# Fitting a nanobody to a RidA family protein

This site on a bacterial RidA family protein poses a mixed chemical problem. Built mostly from loops, it sets oily methionine and aromatic side chains among charged groups and exposed backbone. A binder must cover the nonpolar surface while compensating any polar groups it strips of water.

The structures and binding effects described here are model predictions, so experiments might show something different.

Target sequence: MTIKRIGAVTTGAGGQGLPFCKATVAGDFVFVSGQIGMDVNGFLVEGGIVPQTRKTIENLIEILKEADCTLADVVKANVWLDDPRDFAAFNRVYAEYFGQYPPARACVRSEIMVDAKVEIDVVAYKINKE

Starting nanobody: QVQLVESGGGMVQPGGSLRLSCAASGFRLTSFIMSWVRRAPGKGPEWVSYIFGKRGYTLYADSVKGRFTISRDNAKNTLYLQMNSLKPEDTALYYCARFLPNDPDYEYWGQGTQVTVSS

Structure prediction before any mutation:
Amino acid sequence: MTIKRIGAVTTGAGGQGLPFCKATVAGDFVFVSGQIGMDVNGFLVEGGIVPQTRKTIENLIEILKEADCTLADVVKANVWLDDPRDFAAFNRVYAEYFGQYPPARACVRSEIMVDAKVEIDVVAYKINKE
Amino acid sequence: QVQLVESGGGMVQPGGSLRLSCAASGFRLTSFIMSWVRRAPGKGPEWVSYIFGKRGYTLYADSVKGRFTISRDNAKNTLYLQMNSLKPEDTALYYCARFLPNDPDYEYWGQGTQVTVSS
């Protein structure tokens, strides 16, 4: 059994490897690094928790695709929410994506390492279909 | 489109001071962890200081604590490193860098500015 590393960099921009990747695949499990609501140009999307939650989950979807997974394969989500007053609005958007196949979830208040309102990581389980 | 341009390097005697600047464009400083990294002759990179979060938390390598101060001016989108009590071992090429702690796709480094501390 080997561990696949998606988006691993053995030499970063400064000539050293980075101690993390976008995701790992270990057997049937996929572990996705935490995502924030950042667009492809490196801007956090504007408009508060609603568009940031949406973009965060869409960024997770793109990484899951690289591991041949969808949100229906997600078994665990960890949510870090900078402002607990955003919980209801966050949860409404989250439910649009995860409501049909809800994973186990941890959701805590925490300041994010950058000026983002939410960060989410997930664990997916690849189900062998017949 | 993303640019980081360092300036303010130069030659200085031991005990002197320099202030480095890093002009950023194409992104907002508060959306990333910003850092100063130095590379001394014949050595690998050393992460000198970080600034992150909306409140601007700062961290320093033990080798520069008490002598160096990182700061940012979000309105000017510019990162600074104030270097006081400079020592010969501070001689290095100093880079401004941005990164995210969980996504390698956004790492970017400037070209660097040379700091030389000698009599």

Each mutant is made from, and compared with, the best design so far, called the template. Residues are numbered sequentially along each chain, not by an antibody scheme, and CDR1 to CDR3 are the nanobody's binding loops.

## F32→L/F52→Y

Is binding to the target preserved in this mutant? No, it is predicted to fall. L32 in CDR1 still rests on target M38 and G42, and Y52 in CDR2 on target M113. Contacts even appear elsewhere, including nanobody L100 against target V114, so the contacts do not explain the loss. The template stays.

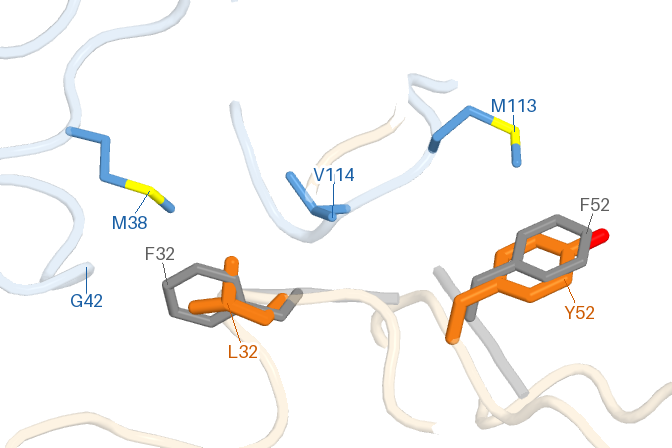
F32→L/F52→Y near target M38, G42 and M113, with old side chains gray, new ones orange and target residues blue. These views use one predicted model apiece and draw its polar contacts as dashes; the text counts only contacts that most of the models share.

## G26→F/K54→R/Y57→F/P101→V

Is binding gained or reduced with these mutations? Reduced, by prediction. In CDR2, R54 keeps the salt bridge to target D82 and adds bridges to target E111 and D115, while F57 lacks the hydroxyl that bonded to target E111. F26 remains peripheral, and V101 meets target M113 as proline did. No single cause stands out, and none of the mutations is kept.

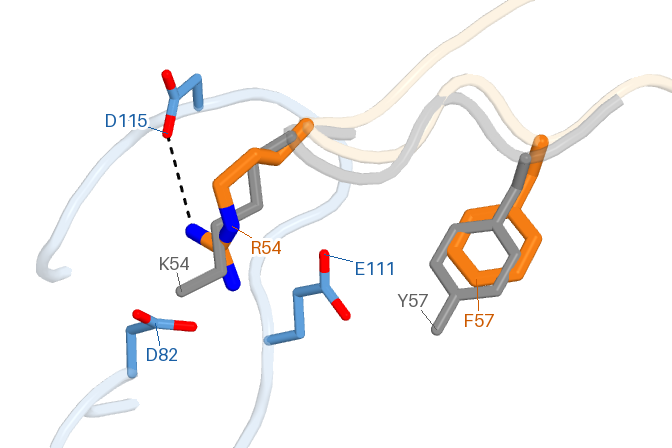
K54→R/Y57→F beside target D82, E111 and D115.

## D103→N

True or false: this mutant binds less tightly than the template? False; predicted binding is roughly equal. Acid and amide alike only graze target F20, K22 and Q35, suggesting that this CDR3 charge matters little. Neighboring N102 gains a hydrogen bond to the backbone of target G34, but the template is unchanged.

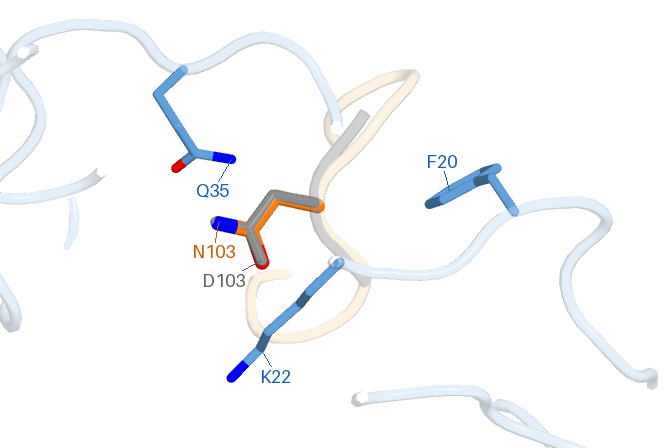
D103→N near target F20, K22 and Q35.

## G53→F

Is binding preserved with G53→F? No, it is predicted to fall sharply, and the mutant cannot be placed reliably on the target. G53 in CDR2 makes a backbone-to-backbone hydrogen bond with target M113. So close an approach probably leaves no room for a ring, and glycine stays.

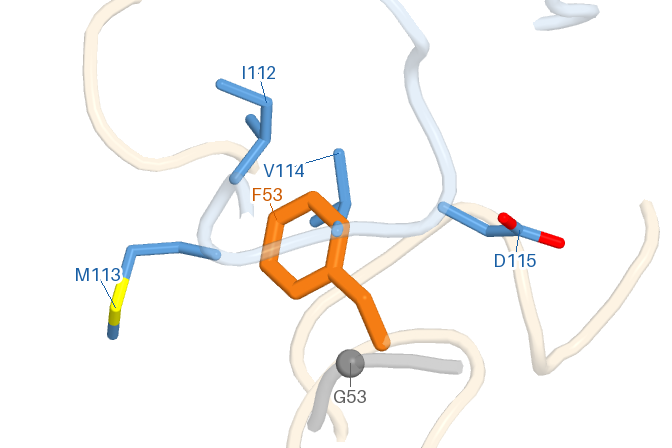
G53→F laid onto the template's pose, beside target I112, M113, V114 and D115.

## F32→L/E107→W

Does this pair strengthen or weaken binding? It weakens modelled binding and is dropped. W107 in CDR3 keeps glutamate's contact with target L18 and reaches target F20, while L32 holds target M38 but loses target G42. Both mutants carrying L32 fare worse, hinting that the aromatic ring fits better, though neither isolates it.

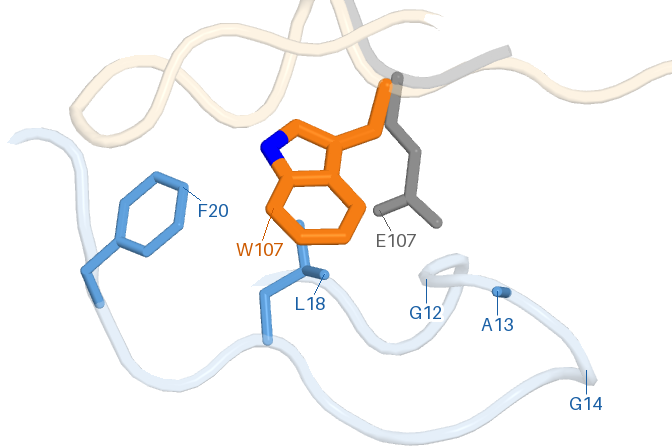
E107→W near target A13, G14, L18 and F20.

## P104→S

True or false: P104→S loosens binding? True, and the predicted loss is large, leaving no dependable bound structure. P104 in CDR3 nestles against target V9, L18, F20 and C21. Small, polar serine probably gives up both that nonpolar packing and proline's restraint on the loop. Proline is retained.

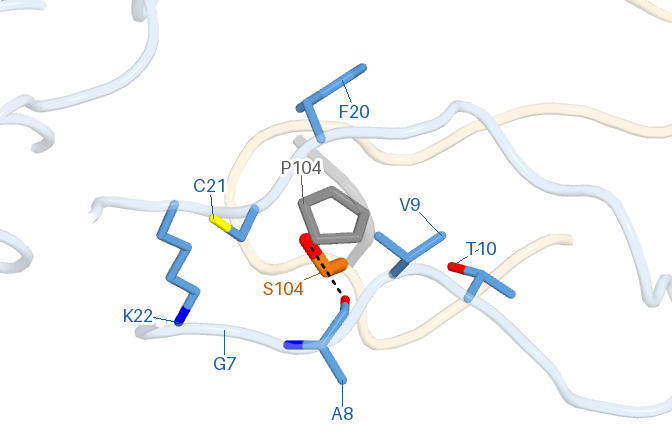
P104→S among target V9, F20, C21 and K22.

## F27→M/F52→A/P101→N/E107→D

Does this mutant preserve binding? No, computed binding is reduced, so the template stands. The shorter A52 and D107 largely withdraw from target M113 and L18, respectively. N101 still lies against target M113, and position 27 stays marginal. Lost packing is a plausible cause, but the mutations cannot be judged separately.

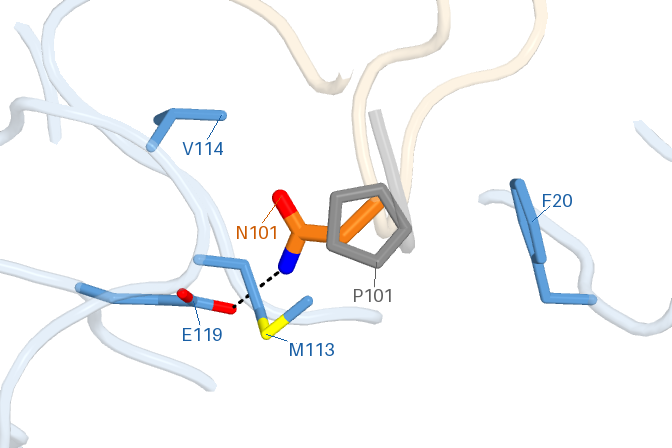
P101→N near target F20, M113, V114 and E119.

## Y106→R

Is binding gained or reduced with Y106→R? Gained, by prediction, and this mutant becomes the template. The CDR3 tyrosine lies against target M38 and G42 and hydrogen-bonds to the backbone of target D39. Arginine gives up the glycine contact, keeps the others and also bonds to the backbone of target V40. Its long stem and hydrogen-donating tip plausibly suit a methionine flanked by backbone carbonyls.

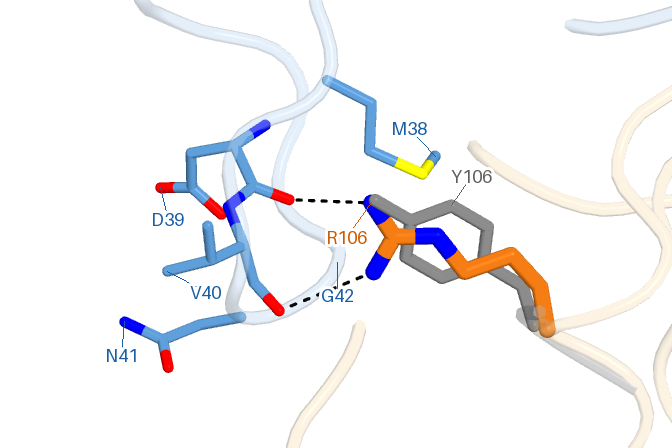
Y106→R beside target M38, D39, V40 and G42.

## F32→Q/N102→T/P104→M/R106→F

True or false: this mutant binds less tightly than the template? True; it is predicted to bind far less tightly, with no trustworthy placement, and is discarded. In the template, F32 and R106 cover target M38, N102 bonds to target G34 and E119, and P104 sits against target V9, F20, C21 and K22. Disturbing any of these could contribute.

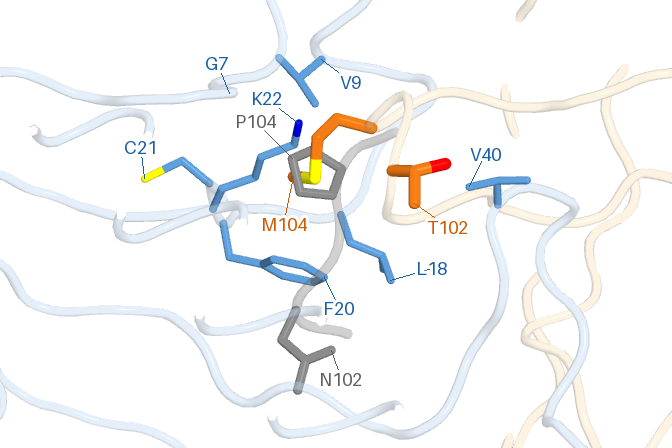
P104→M/N102→T near target V9, F20, C21 and K22.

## D103→N/D105→G

Is binding preserved with this pair? Preserved and improved, in the model, and both mutations enter the template. Position 103 still only brushes the target, while G105 gives up the salt bridge to target K22 and merely skims target V9. Since D103→N was neutral in the earlier template, the gain probably involves D105→G. The contacts do not explain it, though glycine may let CDR3 settle more comfortably.

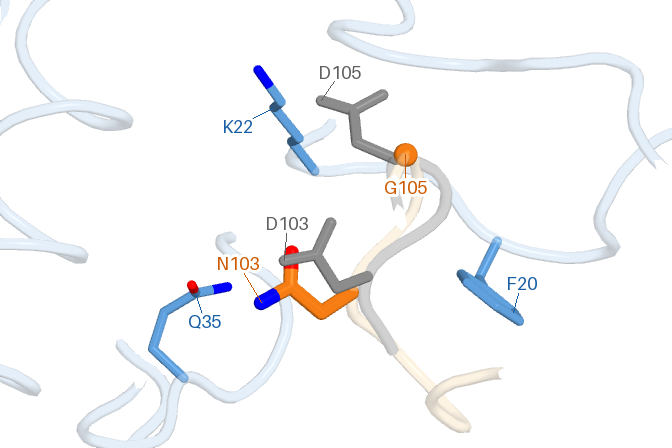
D103→N/D105→G near target F20, K22 and Q35.

## Y57→F/T58→R/N102→S/R106→Y

Does binding rise or fall with these mutations? It is predicted to rise, and all are carried forward. Positions 57 and 58 have no lasting target contact before or after. S102 loses asparagine's hydrogen bond to target E119, and the restored Y106 trades the bond to target V40 for contact with target G42. Arginine beat tyrosine earlier, so the benefit may lie with the other mutations, but the contacts offer no clear reason.

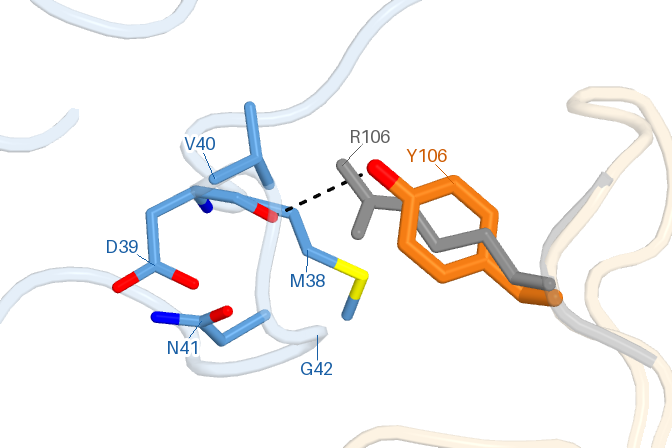
R106→Y beside target M38, D39, V40 and G42.

## R55→Y/P101→L

True or false: this pair weakens binding? True, severely so in the prediction, which yields no reliable complex. In the template, which is kept, R55 scarcely reaches target E111, whereas P101 presses on target M113. Leucine might crowd that contact or alter CDR3's shape, but tyrosine's share is unknown.

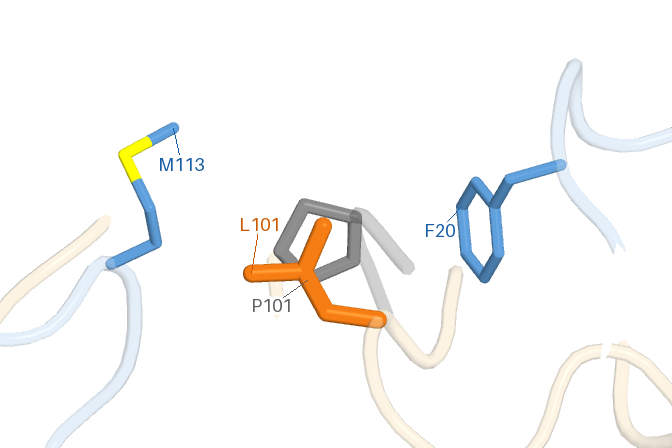
P101→L near target F20 and M113.

## G26→K/S102→M/P104→H/Y106→L

Is binding maintained in this mutant? No, computed binding drops steeply, its position is uncertain, and the template stays. G26 and S102 touch the target only lightly, but P104 fits against target F20, C21 and K22, and Y106 bonds to target D39. Larger residues at 102 and 104 may crowd the site, and leucine's side chain cannot hydrogen-bond.

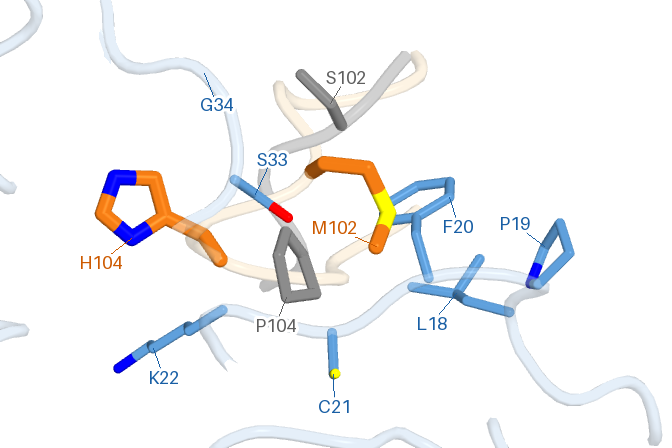
P104→H/S102→M laid onto the template's pose, near target F20, C21, K22 and G34.

## T30→H/S31→F/I33→M/Y106→W

Is binding gained or reduced here? Greatly reduced, by prediction, with no credible bound arrangement, so nothing is adopted. In the template, T30 pairs its backbone with that of target D115, S31 meets target L44, I33 grazes target M113 and V114, and Y106 covers target M38 and G42. The replacements are bulkier or longer and together may overfill the interface.

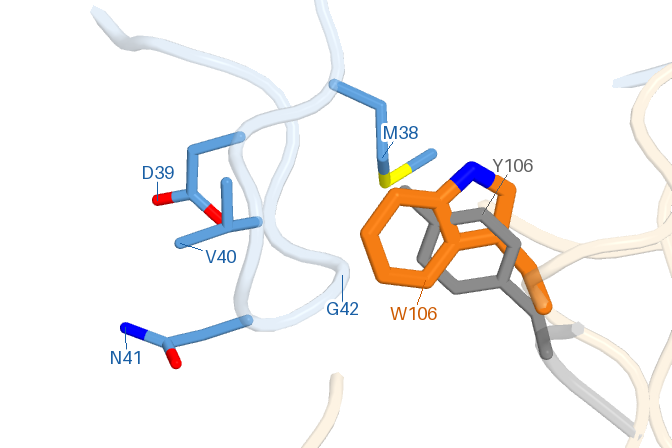
Y106→W beside target M38, D39 and G42.

## G26→M/K54→Y

True or false: this mutant holds the target less tightly? True; expected binding is far weaker, and the pair is rejected. Position 26 remains at the fringe. K54 forms a salt bridge with target D82 and lies against target E111 and D115, whereas Y54 finds no stable partner. Losing positive charge at this acidic patch is the likelier cause, though it is not tested alone.

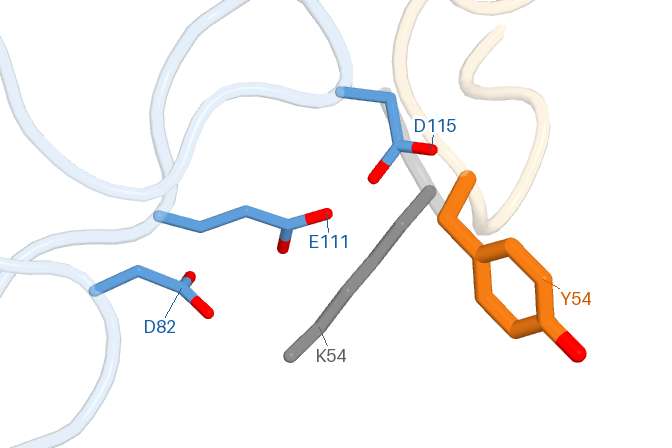
K54→Y near target D82, E111 and D115.

## G53→R/P101→Q

Is binding preserved with these mutations? No, modelled binding is much weaker, no convincing complex emerges, and the template remains. Both original residues engage target M113, G53 through its backbone and P101 through packing. As with G53→F, a large side chain may obstruct the backbone pairing, although glutamine could add to the damage.

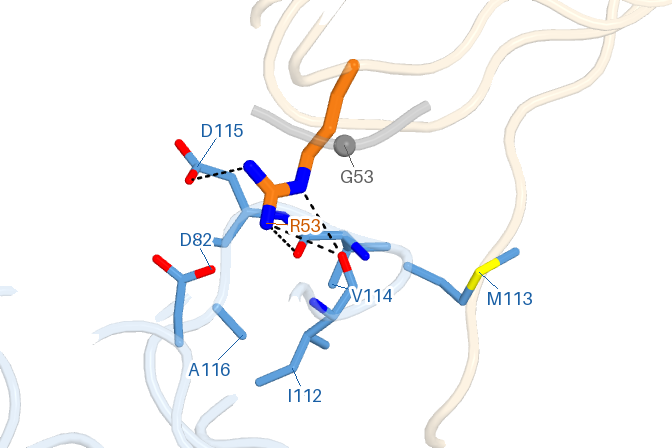
G53→R near target D82, M113, V114 and D115.

## What this target asks of a binder

The best design carries Y57→F/T58→R/N102→S/D103→N/D105→G, with position 106 back at tyrosine. It is predicted to bind far better than the starting nanobody, and its interface is modelled with confidence.

Final nanobody: QVQLVESGGGMVQPGGSLRLSCAASGFRLTSFIMSWVRRAPGKGPEWVSYIFGKRGFRLYADSVKGRFTISRDNAKNTLYLQMNSLKPEDTALYYCARFLPSNPGYEYWGQGTQVTVSS

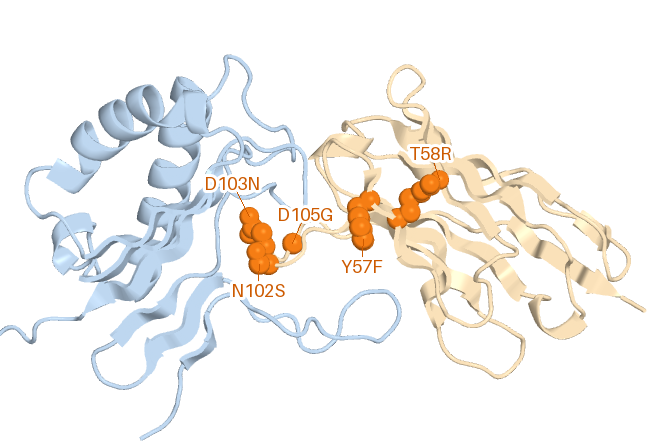
The whole final complex, with the target pale blue, the nanobody pale orange and side chains that differ from the start as orange spheres.

The predictions favor nonpolar cover for the target's methionines: nanobody F32, L100 and Y106 on target M38, and nanobody F52 and P101 on target M113. Position 106 suits a side chain that also donates a hydrogen bond to the target's backbone, with arginine ahead of tyrosine in the only direct comparison. Single mutations give the clearest support for keeping glycine at 53, against the backbone of target M113, and proline at 104, against target F20 and C21. A positive charge at nanobody position 54 appears to suit the acidic patch around target D82.

The predictions also favor small or neutral residues at 102, 103 and 105 in CDR3, although that evidence comes from combined mutations. They disfavor bulk at 53 and serine at 104 and, less certainly, replacing P101, trimming the rings at 32 and 52, or enlarging several close contacts at once. Added salt bridges alone are a poor guide here, since predicted binding can fall as they form and rise as they break.